Interviewer: The target is the bacterial protein Gph2: MRTLFLDLDGTLTDPAPGIAACFVHAAHVLGHGSIGLAEVRRFIGPPLREAFAEILATRDSVRIEEAVRVYRERFGTLGLFENSVYPGVPEALAQLRQAGHGLCLVTSKAAVYAERIIDHFGLRSHVPRVYGAELSGERSTKAELIAHALERESLTPADACMIGDREHDVLGAKAHGLVAIGVTWGYGSRAELETAGADRIVDTLEELVLAVRALRETRGRAAR

The starting nanobody, numbered sequentially along its chain, is: QVQLVESGGGSVQAGGSLRLSCAASGTTYNIYNMGWFRQAPGKEREGVAALNPVSGRTYYADSVKGRFTVSLDNAKNTVYLQMNSLKPEDTALYYCAASETPVGGGFSPRDANYWGQGTQVTVSA

A model of the two together, with the target as the first chain:
């Protein structure tokens, strides 16, 4: 595994304050009523339009696009920075780079916002390439994003590993035959990562670095 | 717009337990952080424990880790502080605080928009 595909939300950064504030903002502006902050938790990771379809209980694309627009008015100015880097992330990324791994961001978040978040937190030197959704909503599933990253990086599935905190990170990886490492410090449960078929599940960034090393050695021996 | 009312303070011997409650009322839909602070006589106010309602992440001062547990009942808009294995050093006025400003990471006094009146905890040797 030469290249690591990293999720952003719930893996490198904790976006919950900003995401929650923007859902509350959108609900208030649209007259939908209150969204419980605990309810927001399950919408951290999935594509934004899917979240609003469920929240608003609608398939009306006009209503969903309005909600997305209102959400983004706050997100593009305030929400994307109401965020934090998980402790130890920069050090772990540096260790993975020093071990010779390429690092790419592969996120359902719109690429333009993910780029700004990476720059804001000084993570760009570790993770120079970002593969995120289009603002239009195109290429927003993890499987689509992984396919796109493999093509742009000229990688086979055997050359890459997906690292994320939610079941769709694992399912997207397995749809392409990637090794998948689930992390437990984000928004997914250990159970959902297990059910999705993660090859490894780790509880700390130190364990992540060790797991990547172990899987590389195993695959290197098998490939001989 | 938000009122915080603490309860559950009192006197207890070392090794005992108390449970503090902080009920939030008013316009609470945009409260993004809640936490507990304490101030002993002649000392600065210090953070004890905090909780982010969305992430579920909790933060504890080193002096209370393993002894105190913060939790939230969303239905009642109430945050609790379960204090076990109490020591005389835990004697202080305990304040609940809340923030309308979404902040990343921990919760500091500078982030607080609302404060409760405080509830006294006294731990005798």
């Amino acid at each position: 595994m030469r290249t690591l595909f990293l999720d952003l939300d719930g893996t490198l950064t904790d976006p919950a304050p900003g995401i929650a504030a923007c859902f509350v903002h959108a609900a208030h502006v649209l007259g939908h009523g209150s969204i419980g902050l605990a309810e927001v938790r399950r919408f951290i990771g999935p594509p934004l339009r899917e979240a609003f379809a469920e929240i608003l209980a609608t398939r009306d694309s006009v209503r969903i696009e309005e909600a997305v627009r209102v959400y983004r008015e706050r997100f593009g100015t305030l929400g994307l920075f109401e965020n934090s880097v998980y402790p130890g992330v920069p050090e772990a990324l540096a260790q993975l780079r020093q071990a010779g791994h390429g690092l790419c961001l592969v996120t359902s978040k719109a690429a333009v916002y993910a780029e700004r978040i990476i720059d804001h937190f000084g993570l760009r030197s570790h993770v120079p390439r970002v593969y995120g959704a289009e603002l239009s909503g195109e290429r927003s599933t993890k499987a689509e994003l992984i396919a796109h990253a493999l093509e742009r990086e000229s990688l086979t599935p055997a050359d890459a590993c997906m690292i994320g905190d939610r079941e769709h990170d694992v399912l997207g990886a397995k749809a392409h035959g990637l090794v998948a490492i689930g992390v437990t410090w984000g928004y997914g449960s250990r159970a959902e990562l297990e059910t999705a078929g993660a090859d490894r599940i780790v509880d700390t960034l130190e364990e992540l670095v060790l797991a990547v090393r172990a899987l590389r050695e195993t695959r290197g021996r098998a490939a001989r | 717009q938000v009122q915080l009312v603490e309860s559950g303070g009192g006197s207890v011997q070392a090794g005992g337990s108390l449970r503090l409650s902080c009920a939030a009322s008013g316009t609470t839909y945009n409260i993004y952080n809640m936490g507990w602070f304490r101030q002993a006589p002649g000392k600065e106010r210090e953070g004890v424990a905090a909780l982010n309602p969305v992430s579920g992440r909790t933060y504890y001062a080193d002096s209370v880790k393993g002894r105190f547990t913060v939790s939230l009942d969303n239905a009642k808009n109430t945050v609790y502080l379960q204090m076990n294995s109490l020591k005389p050093e835990d004697t202080a006025l305990y304040y609940c605080a809340a923030s309308e400003t979404p902040v990343g990471g921990g919760f500091s006094p500078r982030d607080a928009n609302y404060w409760g009146q405080g509830t006294q905890v006294t731990v005798s040797a």

Designer: Every structure and effect on binding here comes from computation, not experiment.

Interviewer: What happens in the first trial, with I31V+R57Y+G104Y?

Designer: The set is predicted to impair binding, so the starting design remains the baseline. Binder Arg57, in CDR2, forms a salt bridge with target Asp14 and rests against Tyr86, while binder Ile31 and Gly104 only graze the target. Tyrosine cannot supply that charge, but the variant has no reliable pose and no single change can be blamed.

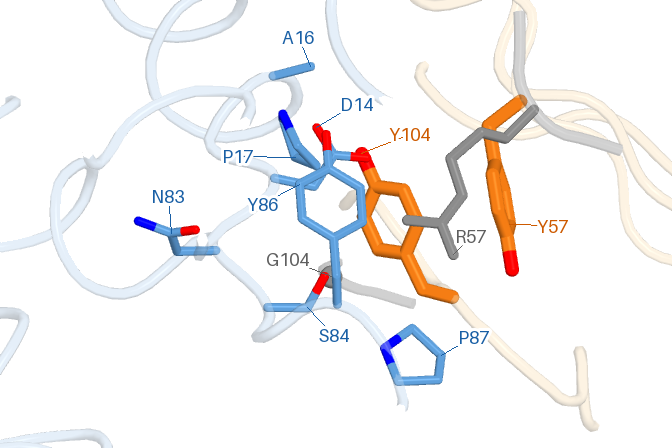
G104Y and R57Y overlaid on the earlier pose near target Asp14, Pro17 and Tyr86, with old side chains gray, new ones orange and target residues blue. Each close-up shows one of several predicted models, with close polar atoms joined by dashes; the discussion ignores those that don't recur across predictions.

Interviewer: And G56L, in CDR2?

Designer: That is expected to help, and it joins the baseline. Glycine and leucine both just brush target Arg41, so the contacts do not explain the gain. Leucine may restrict the loop's flexibility.

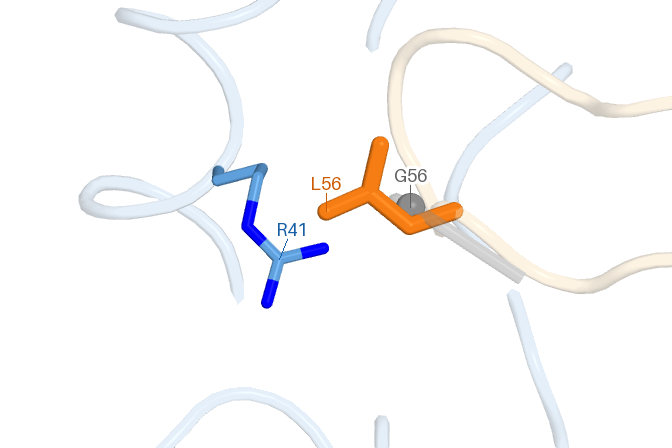
G56L beside target Arg41.

Interviewer: How does I31T+N52H+P102V fare?

Designer: Predicted affinity is much lower, and the variant cannot be placed with confidence. In the baseline, binder Pro102 in CDR3 sits against target Pro17, Ala21 and Glu82, while binder Ile31 and Asn52 lightly touch target Leu37 and Pro17, respectively. This trial cannot separate the changes.

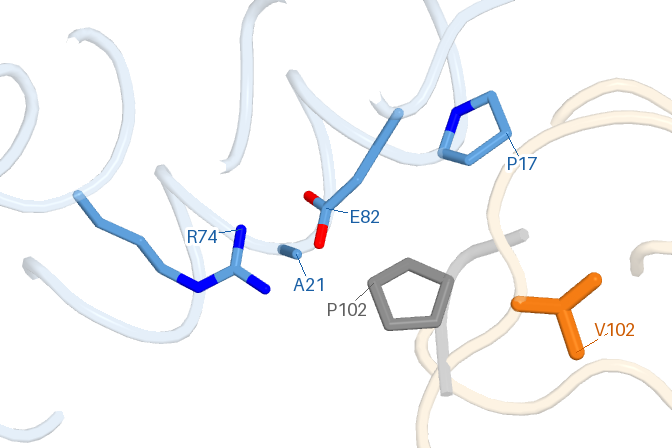
P102V overlaid on the earlier pose, with target Pro17, Ala21 and Glu82.

Interviewer: What about I31T alone?

Designer: It is expected to hurt badly, again leaving no dependable pose, so it could account for the previous result by itself. The faint contact with target Leu37 hardly explains such a loss. Perhaps isoleucine supports the shape of CDR1 in a way that the smaller, polar threonine cannot.

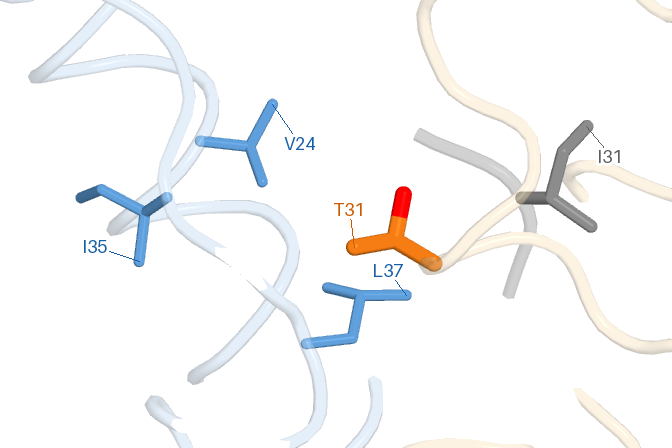
I31T overlaid on the earlier pose, near target Val24, Ile35 and Leu37.

Interviewer: Staying in CDR1, what does Y29I do?

Designer: It is predicted to impair binding severely. Binder Tyr29 lies against target Val24 and Ser34, and with isoleucine the placement becomes uncertain. A short, branched side chain probably lacks the reach and flat face of an aromatic ring.

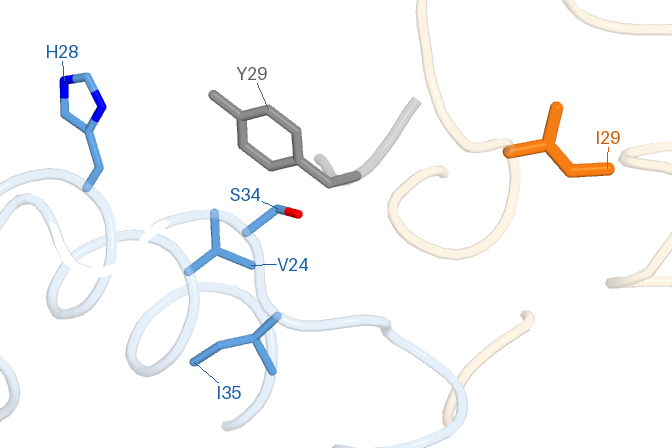
Y29I overlaid on the earlier pose, near target Val24, His28 and Ser34.

Interviewer: And P102I on its own?

Designer: Predicted affinity is far lower, with no trustworthy pose. Proline's compact ring nestles against target Pro17, Ala21 and Glu82 while constraining the CDR3 backbone. Isoleucine is also hydrophobic, so shape or rigidity seems to matter here.

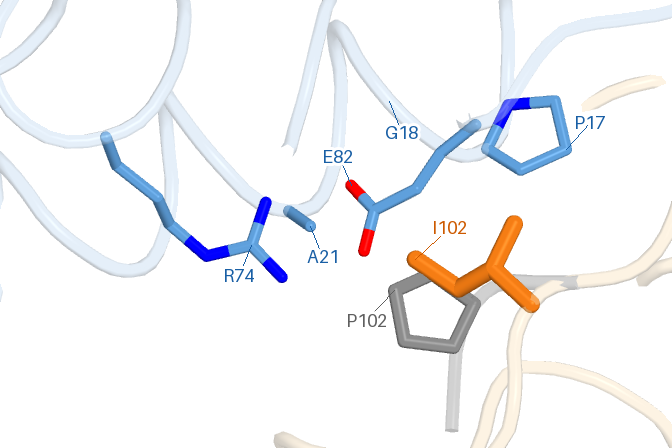
P102I near target Pro17, Ala21 and Glu82.

Interviewer: What follows from V54I, in CDR2?

Designer: That is expected to hurt a great deal. Binder Val54 fits among target Ala16, Ala20 and Leu37, and its backbone hydrogen-bonds to Arg41. The variant has no clear pose, but I suspect this hydrophobic recess is too tight for an extra carbon.

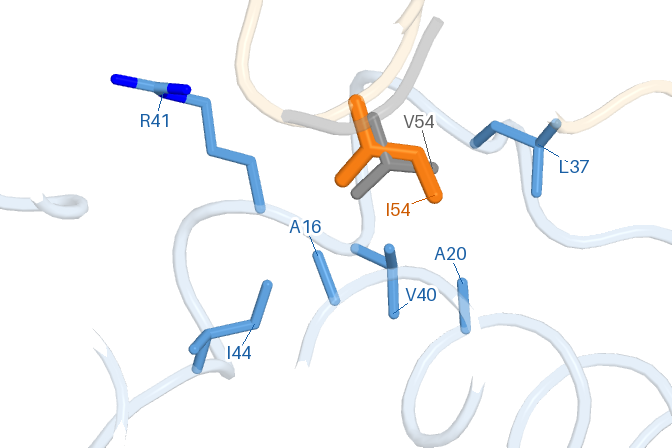
V54I among target Ala16, Ala20, Leu37 and Arg41.

Interviewer: How about N30G, in CDR1?

Designer: Predicted affinity is sharply lower, and the pose is unresolved. Binder Asn30 has no lasting contact with the target, so lost contacts offer no explanation. Glycine might loosen the loop that presents binder Tyr29 and Tyr32.

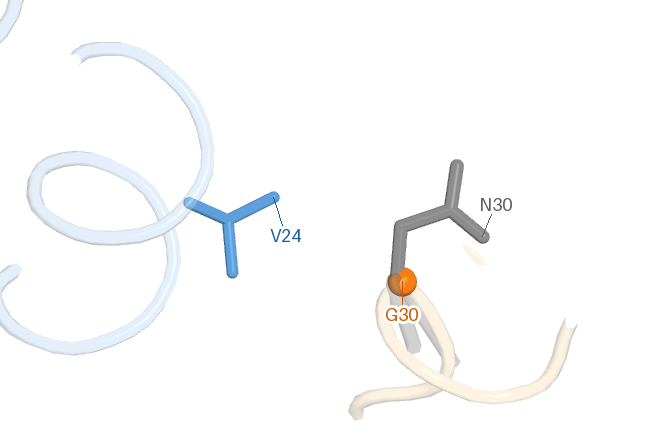
N30G near target Val24.

Interviewer: What does Y32V do in the same loop?

Designer: It is predicted to impair binding greatly. Binder Tyr32 covers target Ala20, Ala21 and Leu37, a nonpolar helical surface where short alanines leave room for a ring. Valine, which gives no convincing pose, is probably too small to cover it.

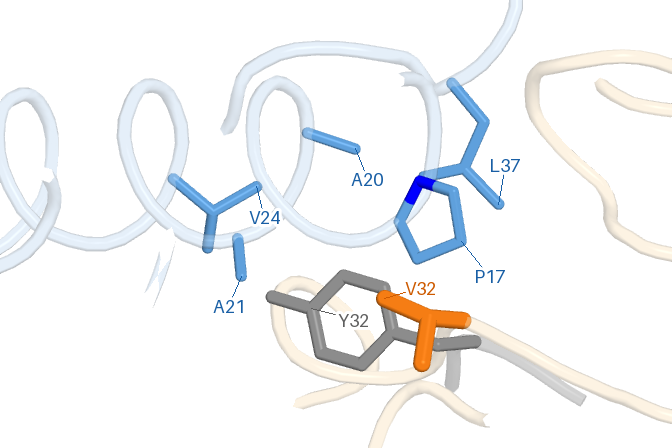
Y32V near target Ala20, Ala21 and Leu37.

Interviewer: What comes of Y29W+N52H+P53R?

Designer: Predicted affinity is much higher, and all three changes enter the baseline alongside G56L. Binder Trp29 keeps tyrosine's contact with target Val24 and leans on His28 instead of Ser34. Binder His52 settles against target Pro17, which asparagine only grazed. Binder Arg53 reaches target Leu37, presumably with its aliphatic stem, whereas proline had no steady contact.

Elsewhere, the binder's framework Asn74 gains target Ala38 and its Val103 gains target Glu82, while its Arg57 leaves target Tyr86. Broader packing plausibly explains the gain, but no change can be credited alone.

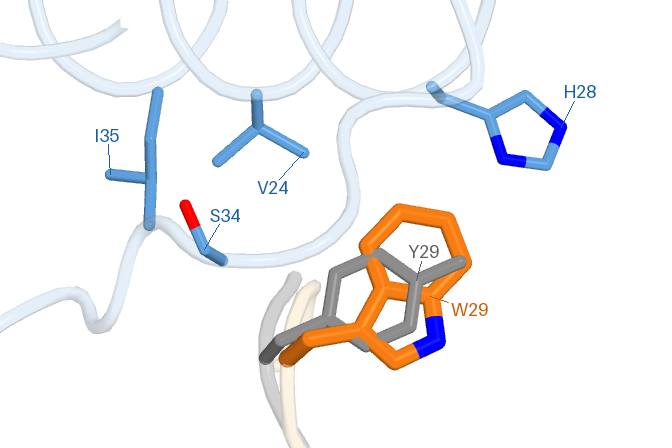
Y29W with target Val24, His28 and Ser34.

Interviewer: From there, what about S55R+L56N+R57N, all in CDR2?

Designer: Together they are expected to hurt considerably. Binder Arg55 keeps serine's backbone hydrogen bond to target Arg41, and adds a salt bridge with Asp14, a hydrogen bond to Ser84 and packing on Pro17. Binder Asn56 rests on target Arg41, as leucine does in the current baseline, but Asn57 loses arginine's hydrogen bond to target Ser84.

Meanwhile, binder His52, Val54 and Asn74 lose target Pro17, Val40 and Ala38, respectively. The new polar bonds apparently do not repay the disturbed packing.

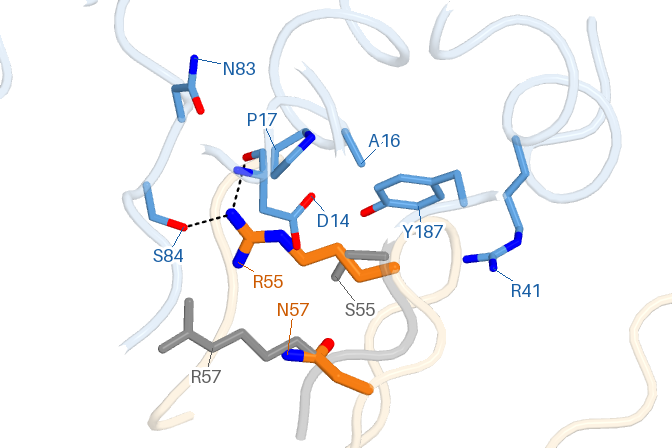
S55R and R57N near target Asp14, Pro17, Arg41 and Ser84.

Interviewer: And W29F+Y32F+H52E?

Designer: That combination is predicted to impair binding strongly. Binder Phe29 holds target Val24 but trades His28 for Ser34. Binder Phe32 keeps tyrosine's partners and adds target Val24, while binder Glu52 hardly reaches target Pro17. Binder Val54 and Asn74 again lose target Val40 and Ala38. A smaller ring at 29 or a charge beside nonpolar Pro17 could be responsible, and Y32F cannot be judged separately.

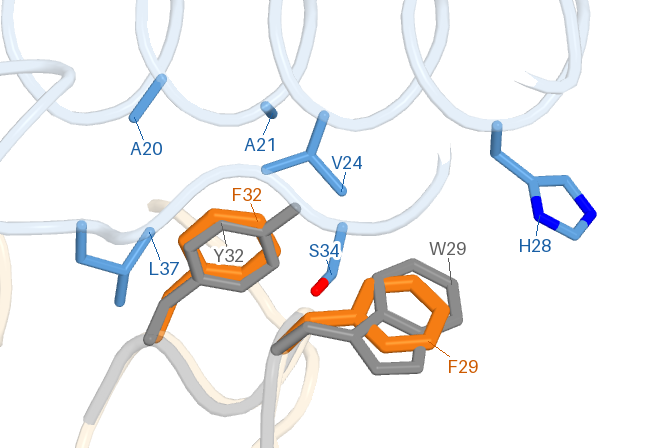
Y32F and W29F with target Ala20, Val24, His28 and Leu37.

Interviewer: What does Y32R give?

Designer: A far lower predicted affinity, and no credible pose. Arginine has length, but it would put a flexible, charged group where tyrosine covers target Ala20, Ala21 and Leu37. Taken with Y32V, this suggests the patch favors a broad, uncharged ring.

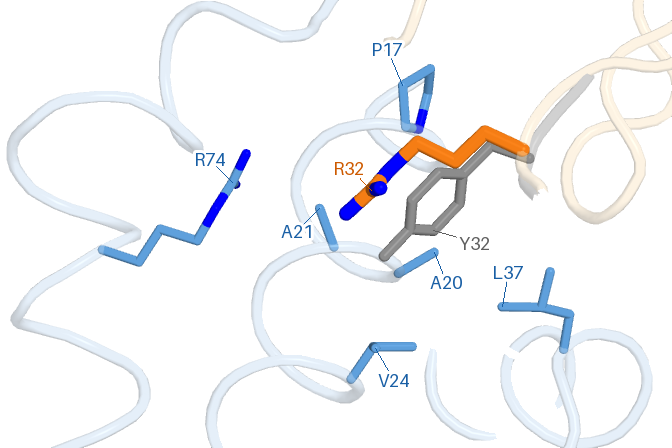
Y32R overlaid on the earlier pose, near target Ala20, Ala21 and Leu37.

Interviewer: And N30Y?

Designer: Predicted affinity is about the same, so the baseline keeps asparagine. Binder Tyr30 gains a contact with target Val24, but neighboring Trp29 loses its own, which looks like an even exchange. The position tolerates a large ring, so the trouble with glycine may lie in backbone freedom.

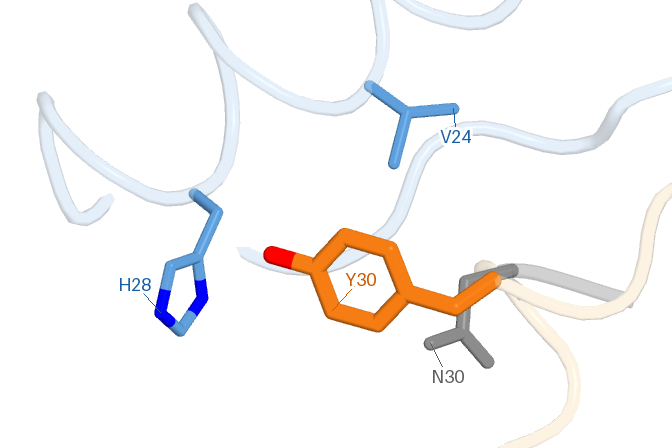
N30Y near target Val24 and His28.

Interviewer: How does W29Y+P102N+V103I turn out?

Designer: It is expected to hurt substantially. Binder Tyr29 keeps target Val24 but shifts from His28 to Ser34. Binder Asn102 hydrogen-bonds to target Glu82 and the Pro17 backbone and packs against both residues, yet gives up proline's contact with Ala21. Binder Ile103 loses valine's hold on target Glu82.

Binder Tyr32 and Val54 also lose target Ala20 and Val40, and binder Ser55 loses its backbone bond to target Arg41. The added hydrogen bonds seem unable to offset these losses, though the cause cannot be pinned on one change.

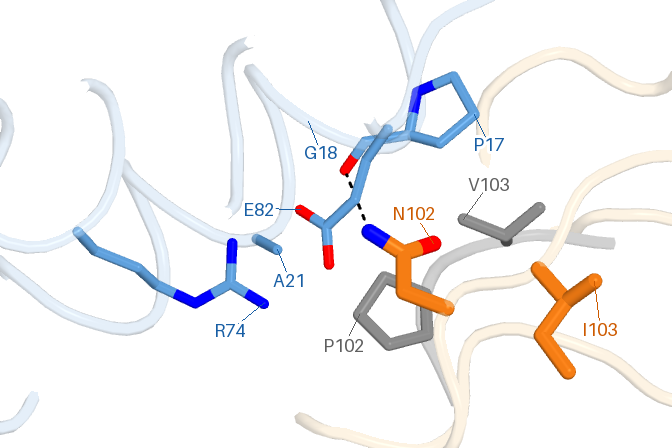
P102N and V103I near target Pro17, Ala21 and Glu82.

Interviewer: What about F107L, in CDR3?

Designer: It is predicted to improve binding and is carried forward. Neither side chain touches the target consistently, so the contacts do not explain it. Leucine might alter how CDR3 sits against the nanobody's own body.

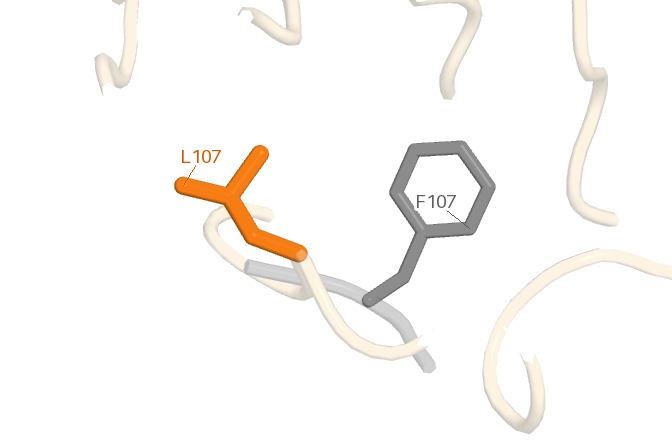
F107L, with no target residue close enough to be drawn.

Interviewer: Which design is best overall?

Designer: The one carrying Y29W+N52H+P53R+G56L+F107L. Its predicted affinity is far higher than at the start, and its interface is modelled with confidence.

Its sequence is: QVQLVESGGGSVQAGGSLRLSCAASGTTWNIYNMGWFRQAPGKEREGVAALHRVSLRTYYADSVKGRFTVSLDNAKNTVYLQMNSLKPEDTALYYCAASETPVGGGLSPRDANYWGQGTQVTVSA

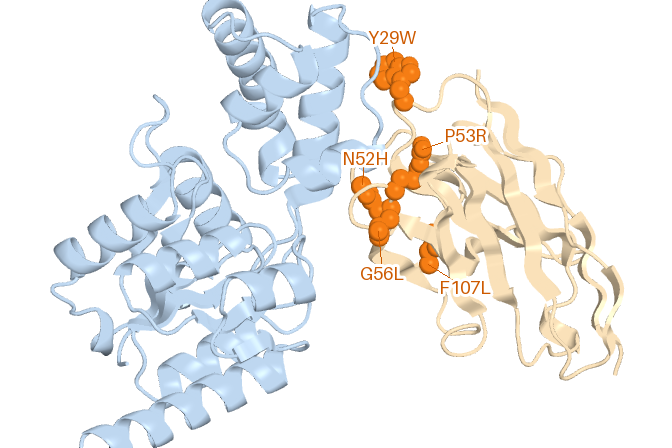
The final complex, with the target pale blue, the binder pale orange and side chains that differ from the start as orange spheres.

Interviewer: So what does this target want from a binder?

Designer: The predictions favor close packing over its largely nonpolar helical surface. In CDR1, that means aromatic rings: binder Trp29 against target Val24, His28 and Ser34, and Tyr32 across target Ala20, Ala21, Val24 and Leu37.

In CDR2, they favor compact Val54 among target Ala16, Ala20, Leu37 and Val40, with the backbones of binder Val54 and Ser55 bonding to target Arg41 and Leu56 resting against it. Binder His52 and Arg53 cover target Pro17 and Leu37, though their benefit appears only together with Trp29.

In CDR3, they favor rigid Pro102 against target Ala21 and Glu82, with binder Val103 also on Glu82. Binder Ile31 and Leu107 are preferred too, despite little or no contact.

They disfavor short branched side chains at binder positions 29 and 32, arginine at 32, glycine at 30, threonine at 31, isoleucine at 54 or 102, and polar bonds gained at the cost of packing.